Tuning a minibinder against a DUF4168 domain-containing protein

The target is a DUF4168 domain-containing protein from Flavobacteriaceae: MAKIIISKLSITFNINMMKKIILTLLLAITFTATYSQSKHQERQNKYFVEAATKEYNLNKLQQDELKVIRTAMVVAYGEATKQEKSGDITSADKISKTQEASKNFNNALIKLTGIQYDELEPFLTRMRAELKQVK

The starting design is a helical minibinder of 71 residues: SEDDDKYVQRKLIEAAEKIRKAKSIKEVAKIAIEFLREVRGVLTPEEYSLAVDIAIEAIVGWAEARRKAKQ

Structure prediction before any mutation:
Amino acid sequence: MAKIIISKLSITFNINMMKKIILTLLLAITFTATYSQSKHQERQNKYFVEAATKEYNLNKLQQDELKVIRTAMVVAYGEATKQEKSGDITSADKISKTQEASKNFNNALIKLTGIQYDELEPFLTRMRAELKQVK
Amino acid sequence: SEDDDKYVQRKLIEAAEKIRKAKSIKEVAKIAIEFLREVRGVLTPEEYSLAVDIAIEAIVGWAEARRKAKQ
């Protein structure tokens, strides 16, 4: 009796521990891959997500997905800037790459929110100005 | 549950394999979103928040790793 109960508790604990271990290992692998994102970029992302949530009444799942798609845009901007500074691409190429990243973000935002570009455009224009004030 | 844990593990392996083959930041972001949507129903709020953080870090790390491979 007691041996069976202990065995069942051990199995349950191991399953929960395995789940947490897998997620922790993914986190550790990500951090040890020399991950770096500036605090400035993190604050700008937070500001944008909060503003969009207030403007469009986003739920938690939409807010979390918005963080992901905006991160992708910011990373693409940074990579284009680094390529330009290293001489791998021209300034015209960098502009083209950043415009493509913005277009991909806008399309993803339309899909995420169900809101058409005409309604999003004034908000996005306001965000470009407001984000300049975020330290 | 055991079935939920196996499901999450399977989806995580699938996402990681797709990310390894990804050719752009846009593709990585799509894979991350699909993974989050596939697992959100079986994760606690705390586990899901961690998964979101990992997805963000995967995008950043993928781009960094790709750039370093060209050097």
């Amino acid at each position: 009796m007691a041996k069976i109960i202990i065995s069942k508790l051990s199995i349950t604990f191991n399953i929960n521990m395995m789940k947490k271990i897998i997620l922790t290992l993914l986190l550790a692998i990500t951090f040890t891959a020399t991950y770096s994102q500036s605090k400035h970029q993190e604050r700008q992302n937070k500001y944008f997500v909060e503003a969009a949530t207030k403007e469009y009444n986003l739920n938690k799942l939409q807010q979390d997905e918005l963080k992901v798609i905006r991160t992708a845009m910011v990373v693409a901007y940074g990579e284009a800037t680094k390529q330009e500074k290293s001489g791998d691409i021209t300034s015209a190429d960098k502009i083209s790459k950043t415009q493509e990243a913005s277009k991909n973000f806008n399309n993803a935002l339309i899909k995420l929110t169900g809101i058409q570009y005409d309604e999003l455009e004034p908000f996005l224009t306001r965000m470009r100005a407001e984000l300049k004030q975020v330290k | 549950s055991e079935d939920d844990d196996k499901y999450v593990q399977r989806k995580l392996i699938e996402a990681a394999e797709k990310i390894r083959k990804a050719k752009s930041i846009k593709e990585v972001a799509k894979i991350a979103i699909e993974f989050l949507r596939e697992v959100r129903g079986v994760l606690t709020p705390e586990e899901y928040s961690l998964a979101v953080d990992i997805a963000i870090e995967a995008i950043v790390g993928w781009a960094e790793a790709r750039r370093k491979a060209k050097q």

The site is mostly helical. Target residues V68, I69, A72, V75 and A76 form a nonpolar middle, flanked by acidic D64 and E65 on one side and E79 on the other. The binder's second and third helices cover the middle with I25, I33, I56 and I59, while its R37, R40 and R67 form salt bridges at the flanks.

All structures and binding changes here come from computer prediction, with nothing measured at the bench. Each trial alters the working design, the best binder so far, and its substitutions are carried forward only if they improve on it.

Trial 1 combines A29->T in helix 2 with A63->I in helix 3. A29 grazes target V68 and A72, and A63 rests against target E79. The result is a predicted loss. T29 now meets target I69 and A72, and I63 adds V75, so extra contact is no guarantee of improvement. Both new side chains are beta-branched, which may sit poorly in these helices.

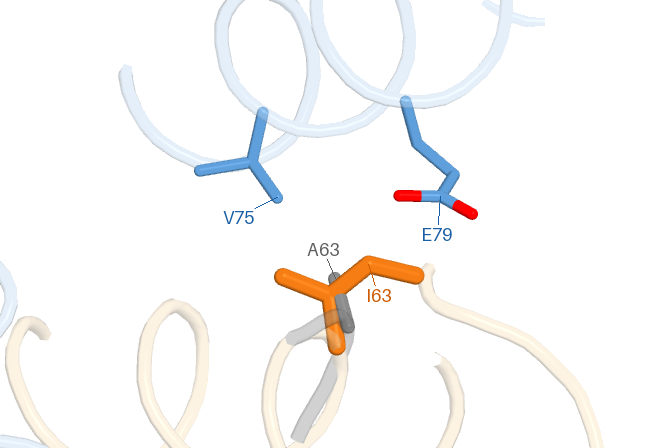
A63->I beside target V75 and E79, with the old side chain gray, the new one orange and target residues blue. Here and below, any dashes link polar atoms that lie close in one sampled model; the text goes by what most predictions agree on, which may be fewer bonds.

Trial 2 makes D5->I, in helix 1, and A63->V. D5 brushes target N16 and K19, while A63 lies on E79. By the model, this variant is far less likely to bind. I5 finds no steady partner, and V63 touches target V75 and E79. Branching at 63 is again a suspect, though its effect cannot be separated from that of I5.

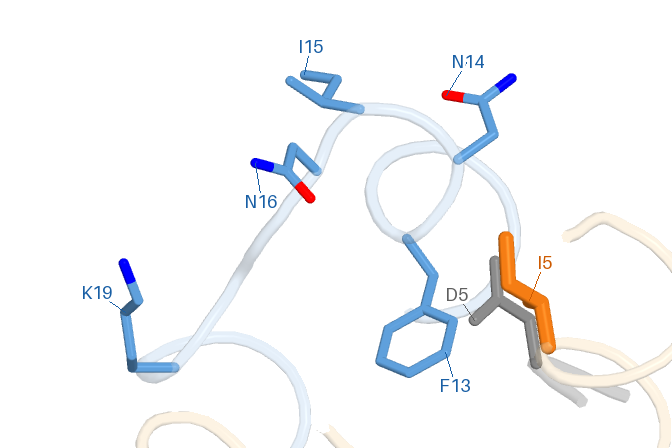
D5->I near target I15, N16 and K19.

Trial 3 brings A55->E and E57->K to helix 3, where A55 skims target V68 and E57 leans on Y35. A large predicted loss follows, and the binder can no longer be placed with confidence. A charge beside the target's nonpolar V68 is one plausible cause.

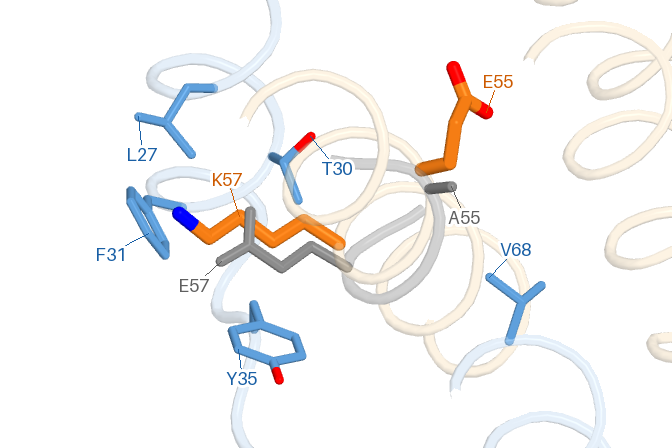
A55->E and E57->K laid onto the earlier design's pose, with target F31, Y35 and V68.

Trial 4 tests E2->Q, I25->F, L36->H and E47->Q. E2 has no steady partner, I25 covers target A72, V75 and A76, L36 grazes V68, and E47 meets K19. The variant is much less likely to bind, by the model, and has no reliable placement. Phenylalanine may crowd the nonpolar patch, or histidine may replace leucine poorly, but no single cause is isolated.

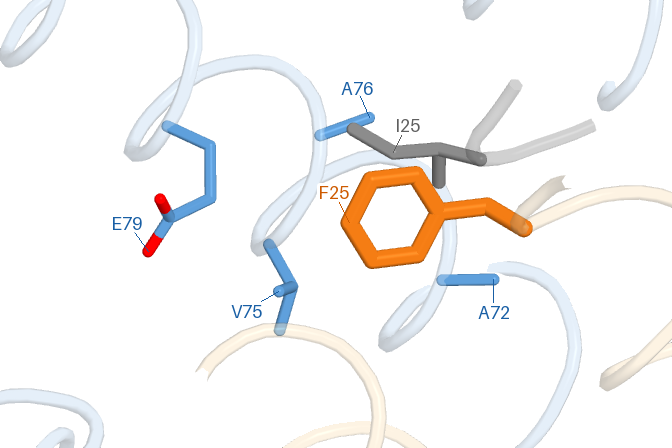
I25->F with target A72, V75, A76 and E79.

Trial 5 pairs K26->H with E64->S. K26 lies against target N104, and E64 just reaches T34. This is a predicted gain, and both substitutions enter the working design. H26 keeps the N104 contact, S64 brushes target T32, and the binder shifts so that its I59 meets target A72. Better seating may explain the gain, since the substituted residues' own contacts change little.

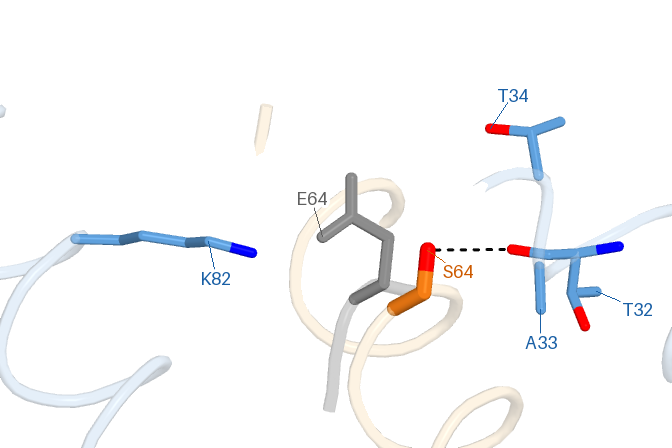
E64->S with target T32, A33, T34 and K82.

Trial 6 enlarges two helix 3 residues through V52->M and V60->F. The valines touch target D64 and Y35, respectively. Predicted binding stays about level, so neither substitution is kept. M52 adds target V68, and F60 spreads over S36, Q37, T71 and V75. However, binder Y48 leaves target L61 and D64, perhaps offsetting the new packing.

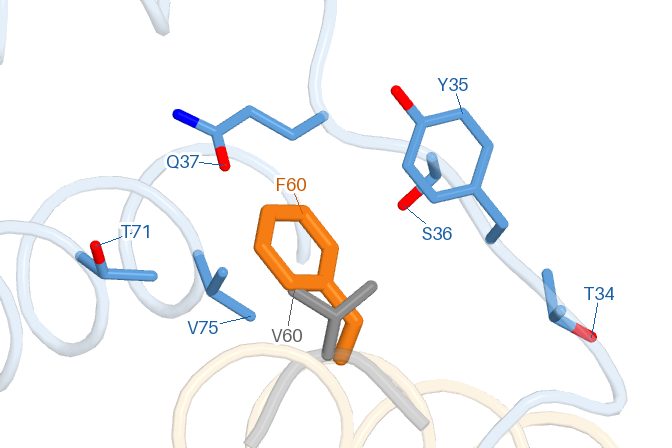
V60->F among target Y35, S36, Q37, T71 and V75.

Trial 7 makes D5->E and R37->H. D5 now lightly touches target M18, and R37 forms a salt bridge with target E65. The model finds this variant less likely to bind. E5 has no steady contact, while H37 holds E65 through packing and a hydrogen bond. Histidine is shorter than arginine and mostly neutral, so the missing salt bridge is the likely cost.

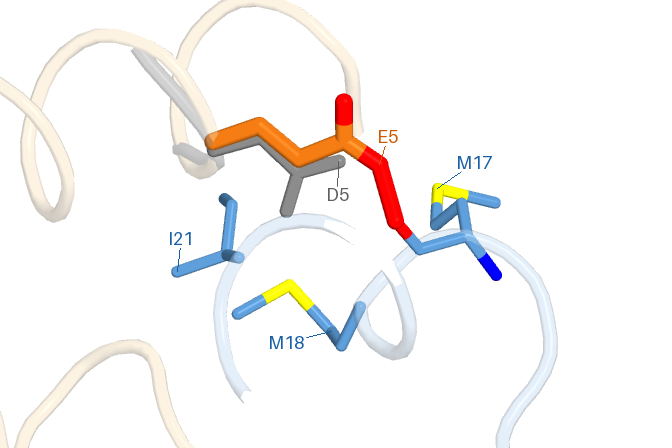
D5->E near target M17, M18 and I21, with the old binder laid onto the new pose.

Trial 8 introduces L12->E and R67->Q. L12, in helix 1, rests on target L25, while R67 pairs with target E79 but also lies against the positive K82. There is no clear predicted change, and the working design stands. E12 meets target I22, and Q67 only grazes E79 and K82. Removing an attraction and a repulsion together may roughly balance out.

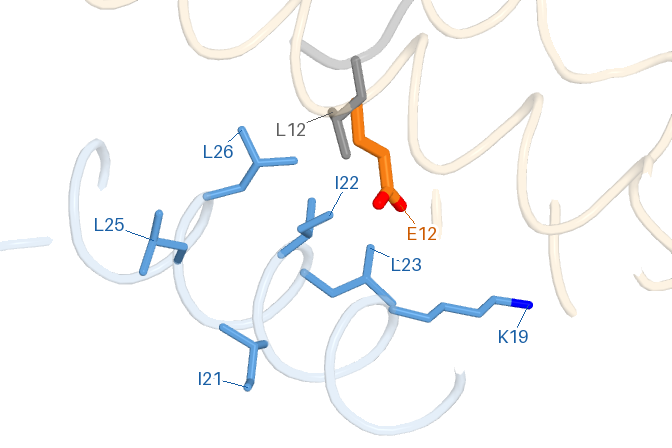
L12->E with target I22, L25 and L26.

Trial 9 combines R20->Q in helix 1 with S49->D, L50->Q and E57->Q in helix 3. None of the old residues has a steady target contact at this stage. The variant is more likely to bind, by the model, and becomes the working design. Only D49 gains a partner, forming a salt bridge with target K60 despite the like charge of D64 nearby. That bridge may anchor the edge of the site, although the glutamines could also contribute.

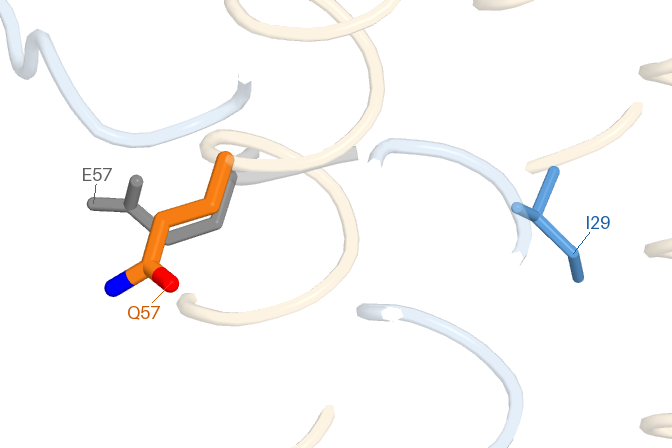
E57->Q with target I29.

Trial 10 tests D49->P and I59->V. D49 holds the bridge to target K60, and I59 sits on A72 and V75. The outcome is a predicted loss. The bridge disappears, V59 lies on target T71 and A72, and binder I25 and Y48 lose contacts. The missing charge, proline's rigid backbone and valine's shorter reach could each play a part.

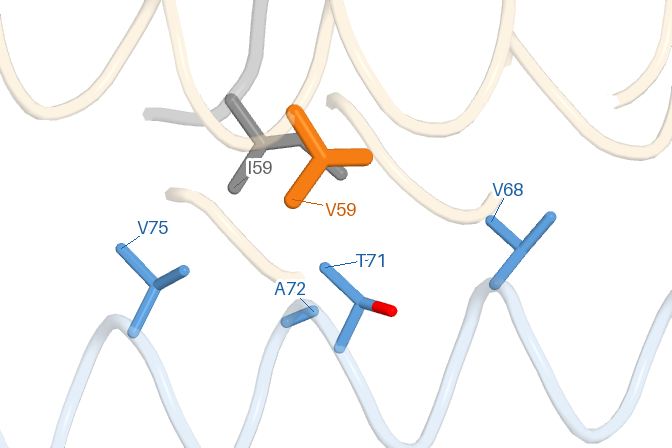
I59->V with target V68, T71, A72 and V75.

Trial 11 makes V8->I and A55->L. V8, in helix 1, has no steady partner, and A55 skims target V68. Binding becomes less likely, by the model. Neither new residue settles on the target, and binder I59 slips off target V75. Together with trial 3, this hints that position 55 suits a small side chain.

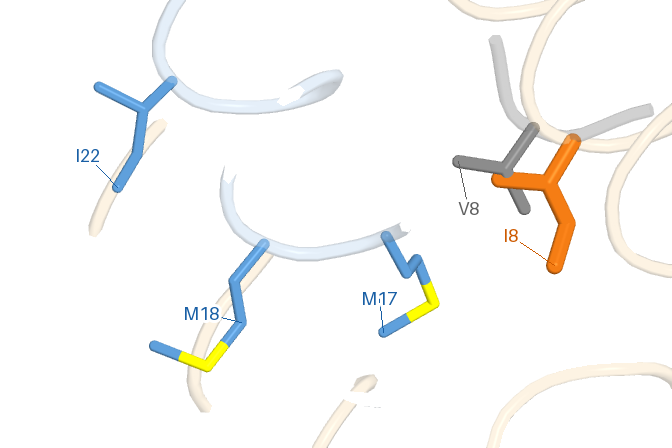
V8->I near target M17, M18 and I22.

Trial 12 applies Q20->R, H26->K, Q50->F and S64->E. Neither glutamine has a steady contact, H26 rests on target N104, and S64 brushes T32 and Y35. The predicted loss is large. With the binder's placement uncertain, contacts cannot explain it, but undoing both substitutions from trial 5 is a reasonable suspect.

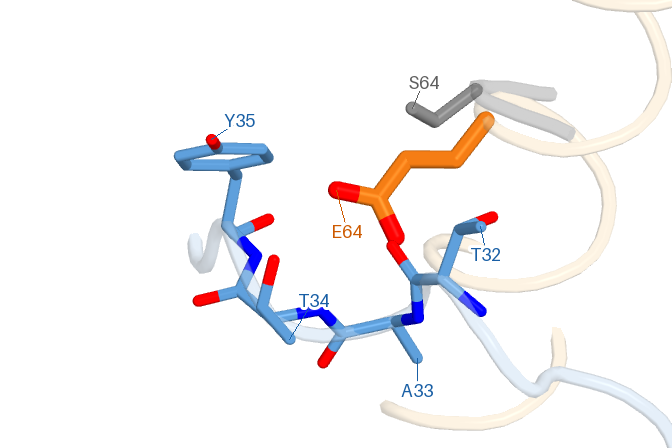
S64->E laid onto the earlier design's pose, with target T32, A33, T34 and Y35.

Trial 13 pairs Y48->R with A63->Y. Y48 lies across target L61 and D64, and A63 touches E79. A predicted gain brings both into the working design. R48 has no steady contact, while Y63 covers target V75 and E79. The binder shifts, its I56 adding target K67 and its I59 trading V75 for V68 and T71. Isoleucine and valine at 63 reach the same partners as tyrosine, so any advantage may lie in its broad ring and lack of beta-branching. R48 may share the credit.

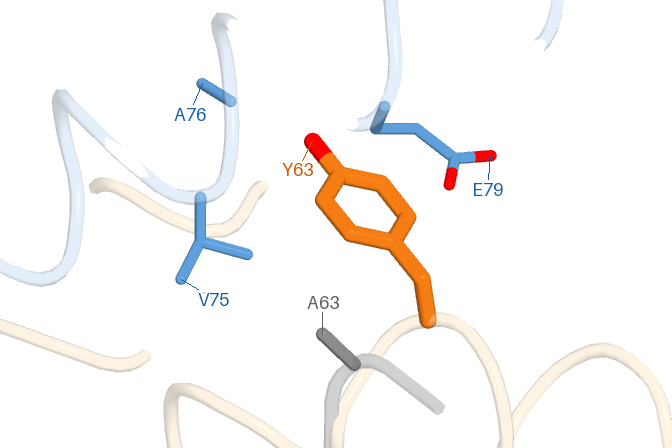
A63->Y beside target V75, A76 and E79.

Trial 14 makes L12->V and E47->S, at positions that now lack steady target contacts. The variant is about as likely to bind, by the model, and is set aside. V12 picks up target L25, while S47 remains unpartnered. As in trial 8, position 12 seems tolerant.

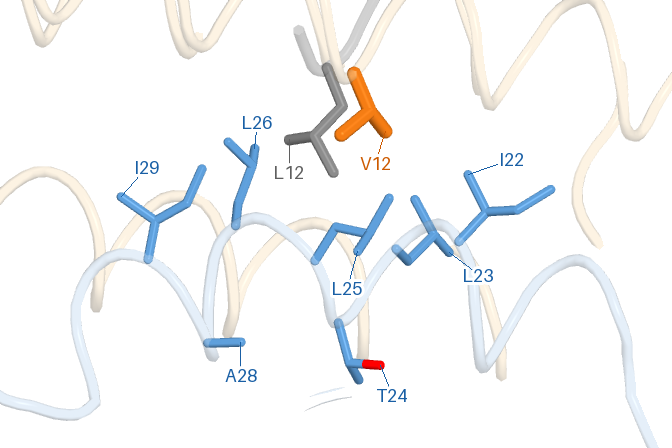
L12->V with target I22, L25, L26 and I29.

Trial 15 tests A29->F and E46->L. A29 grazes target V68 and A72, and E46 has no steady partner. This time the model predicts a loss. F29 reaches target I69, A72, N104 and A108, while L46 gains nothing. Threonine at 29 also adds contacts in a losing variant, suggesting that alanine lets helix 2 sit better.

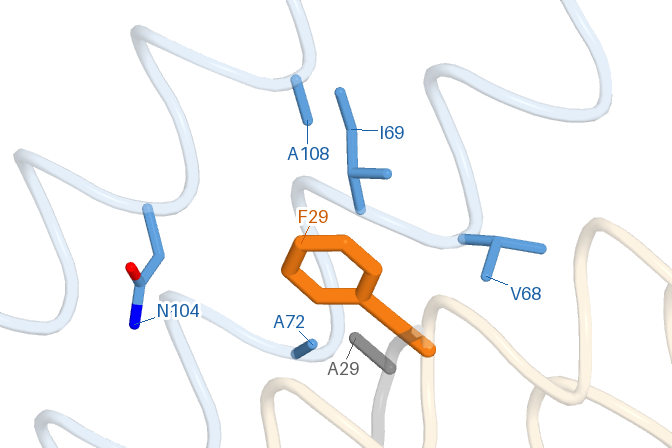
A29->F among target V68, I69, A72, N104 and A108.

Trial 16 alters neighbours in helix 3 with V60->P and G61->Q. V60 now rests on target Q37, and G61 just reaches A33. The pair gives a predicted loss. P60 meets target V75 and Q61 brushes I29 and A33, but binder I25 and I56 lose target V75 and V68, respectively. Proline cannot donate a backbone hydrogen bond and probably distorts the helix.

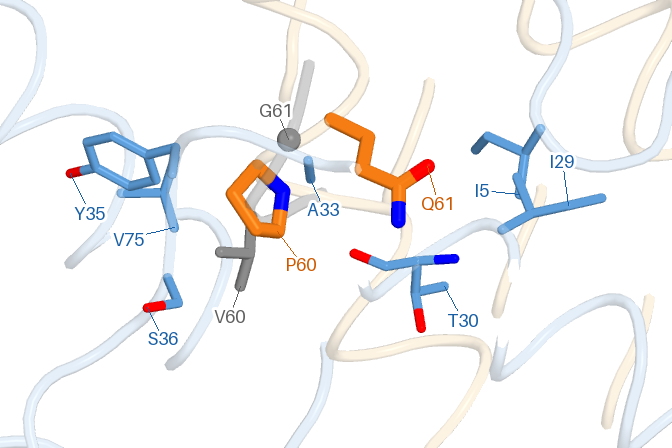
V60->P and G61->Q with target I29, A33, Y35 and V75.

Trial 17 combines H26->K with V60->P, replacing residues that touch target N104 and Q37. The variant is far less likely to bind, by the model. K26 only grazes N104, P60 lies on target Y35 and V75, and binder I25 again loses V75. The steeper fall than in trial 16 suggests that H26 matters, although the two variants also differ at 61.

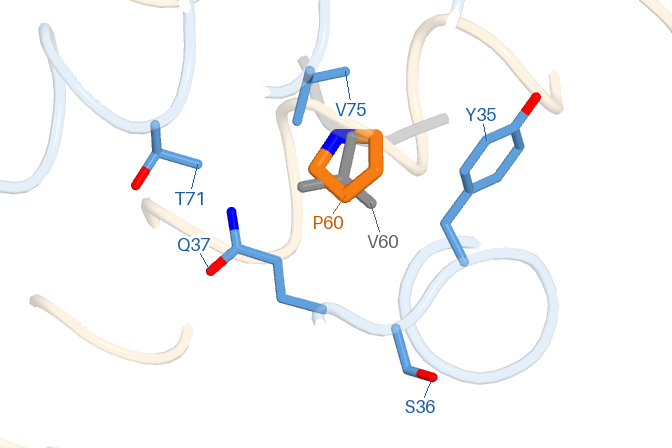
V60->P with target Y35, Q37 and V75.

The best design overall comes from trial 13 and is far more likely to bind than the start, by the model, with a confidently predicted interface. It carries R20->Q, K26->H, Y48->R, S49->D, L50->Q, E57->Q, A63->Y and E64->S.

Its sequence is: SEDDDKYVQRKLIEAAEKIQKAKSIHEVAKIAIEFLREVRGVLTPEERDQAVDIAIQAIVGWYSARRKAKQ

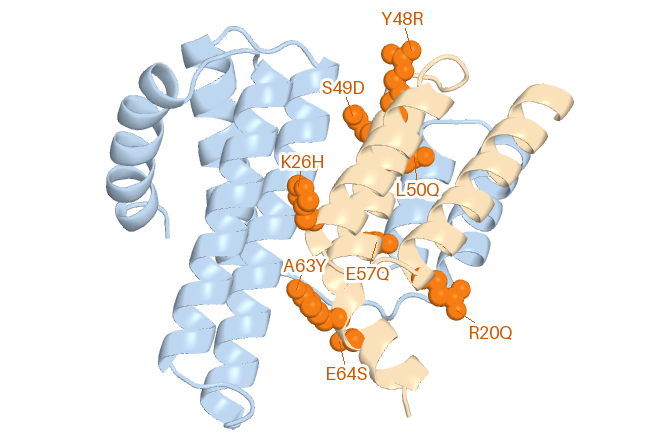
The final complex, with the target pale blue, the binder pale orange and side chains that differ from the start as orange spheres.

Against this target, the predictions favor a nonpolar centre with charged edges. Binder I25, I33, I56 and I59 supply aliphatic packing over target V68, T71, A72 and V75, and tyrosine at 63 extends that cover to E79. At the edges, binder R37 and R67 pair with target E65 and E79, and binder D49 with target K60. Of those arginines, R37 appears harder to replace. Histidine is favored at 26, against target N104, while binder R40, V52 and V60 complete the rim.

The predictions also favor keeping alanine at binder positions 29 and 55, and avoiding proline in helix 3, beta-branched residues at 63 and phenylalanine at 25. Because substitutions always come in groups here, each preference is an inference. On the whole, side chains that preserve the seating of the two helices seem to fare better than those that simply touch more of the target.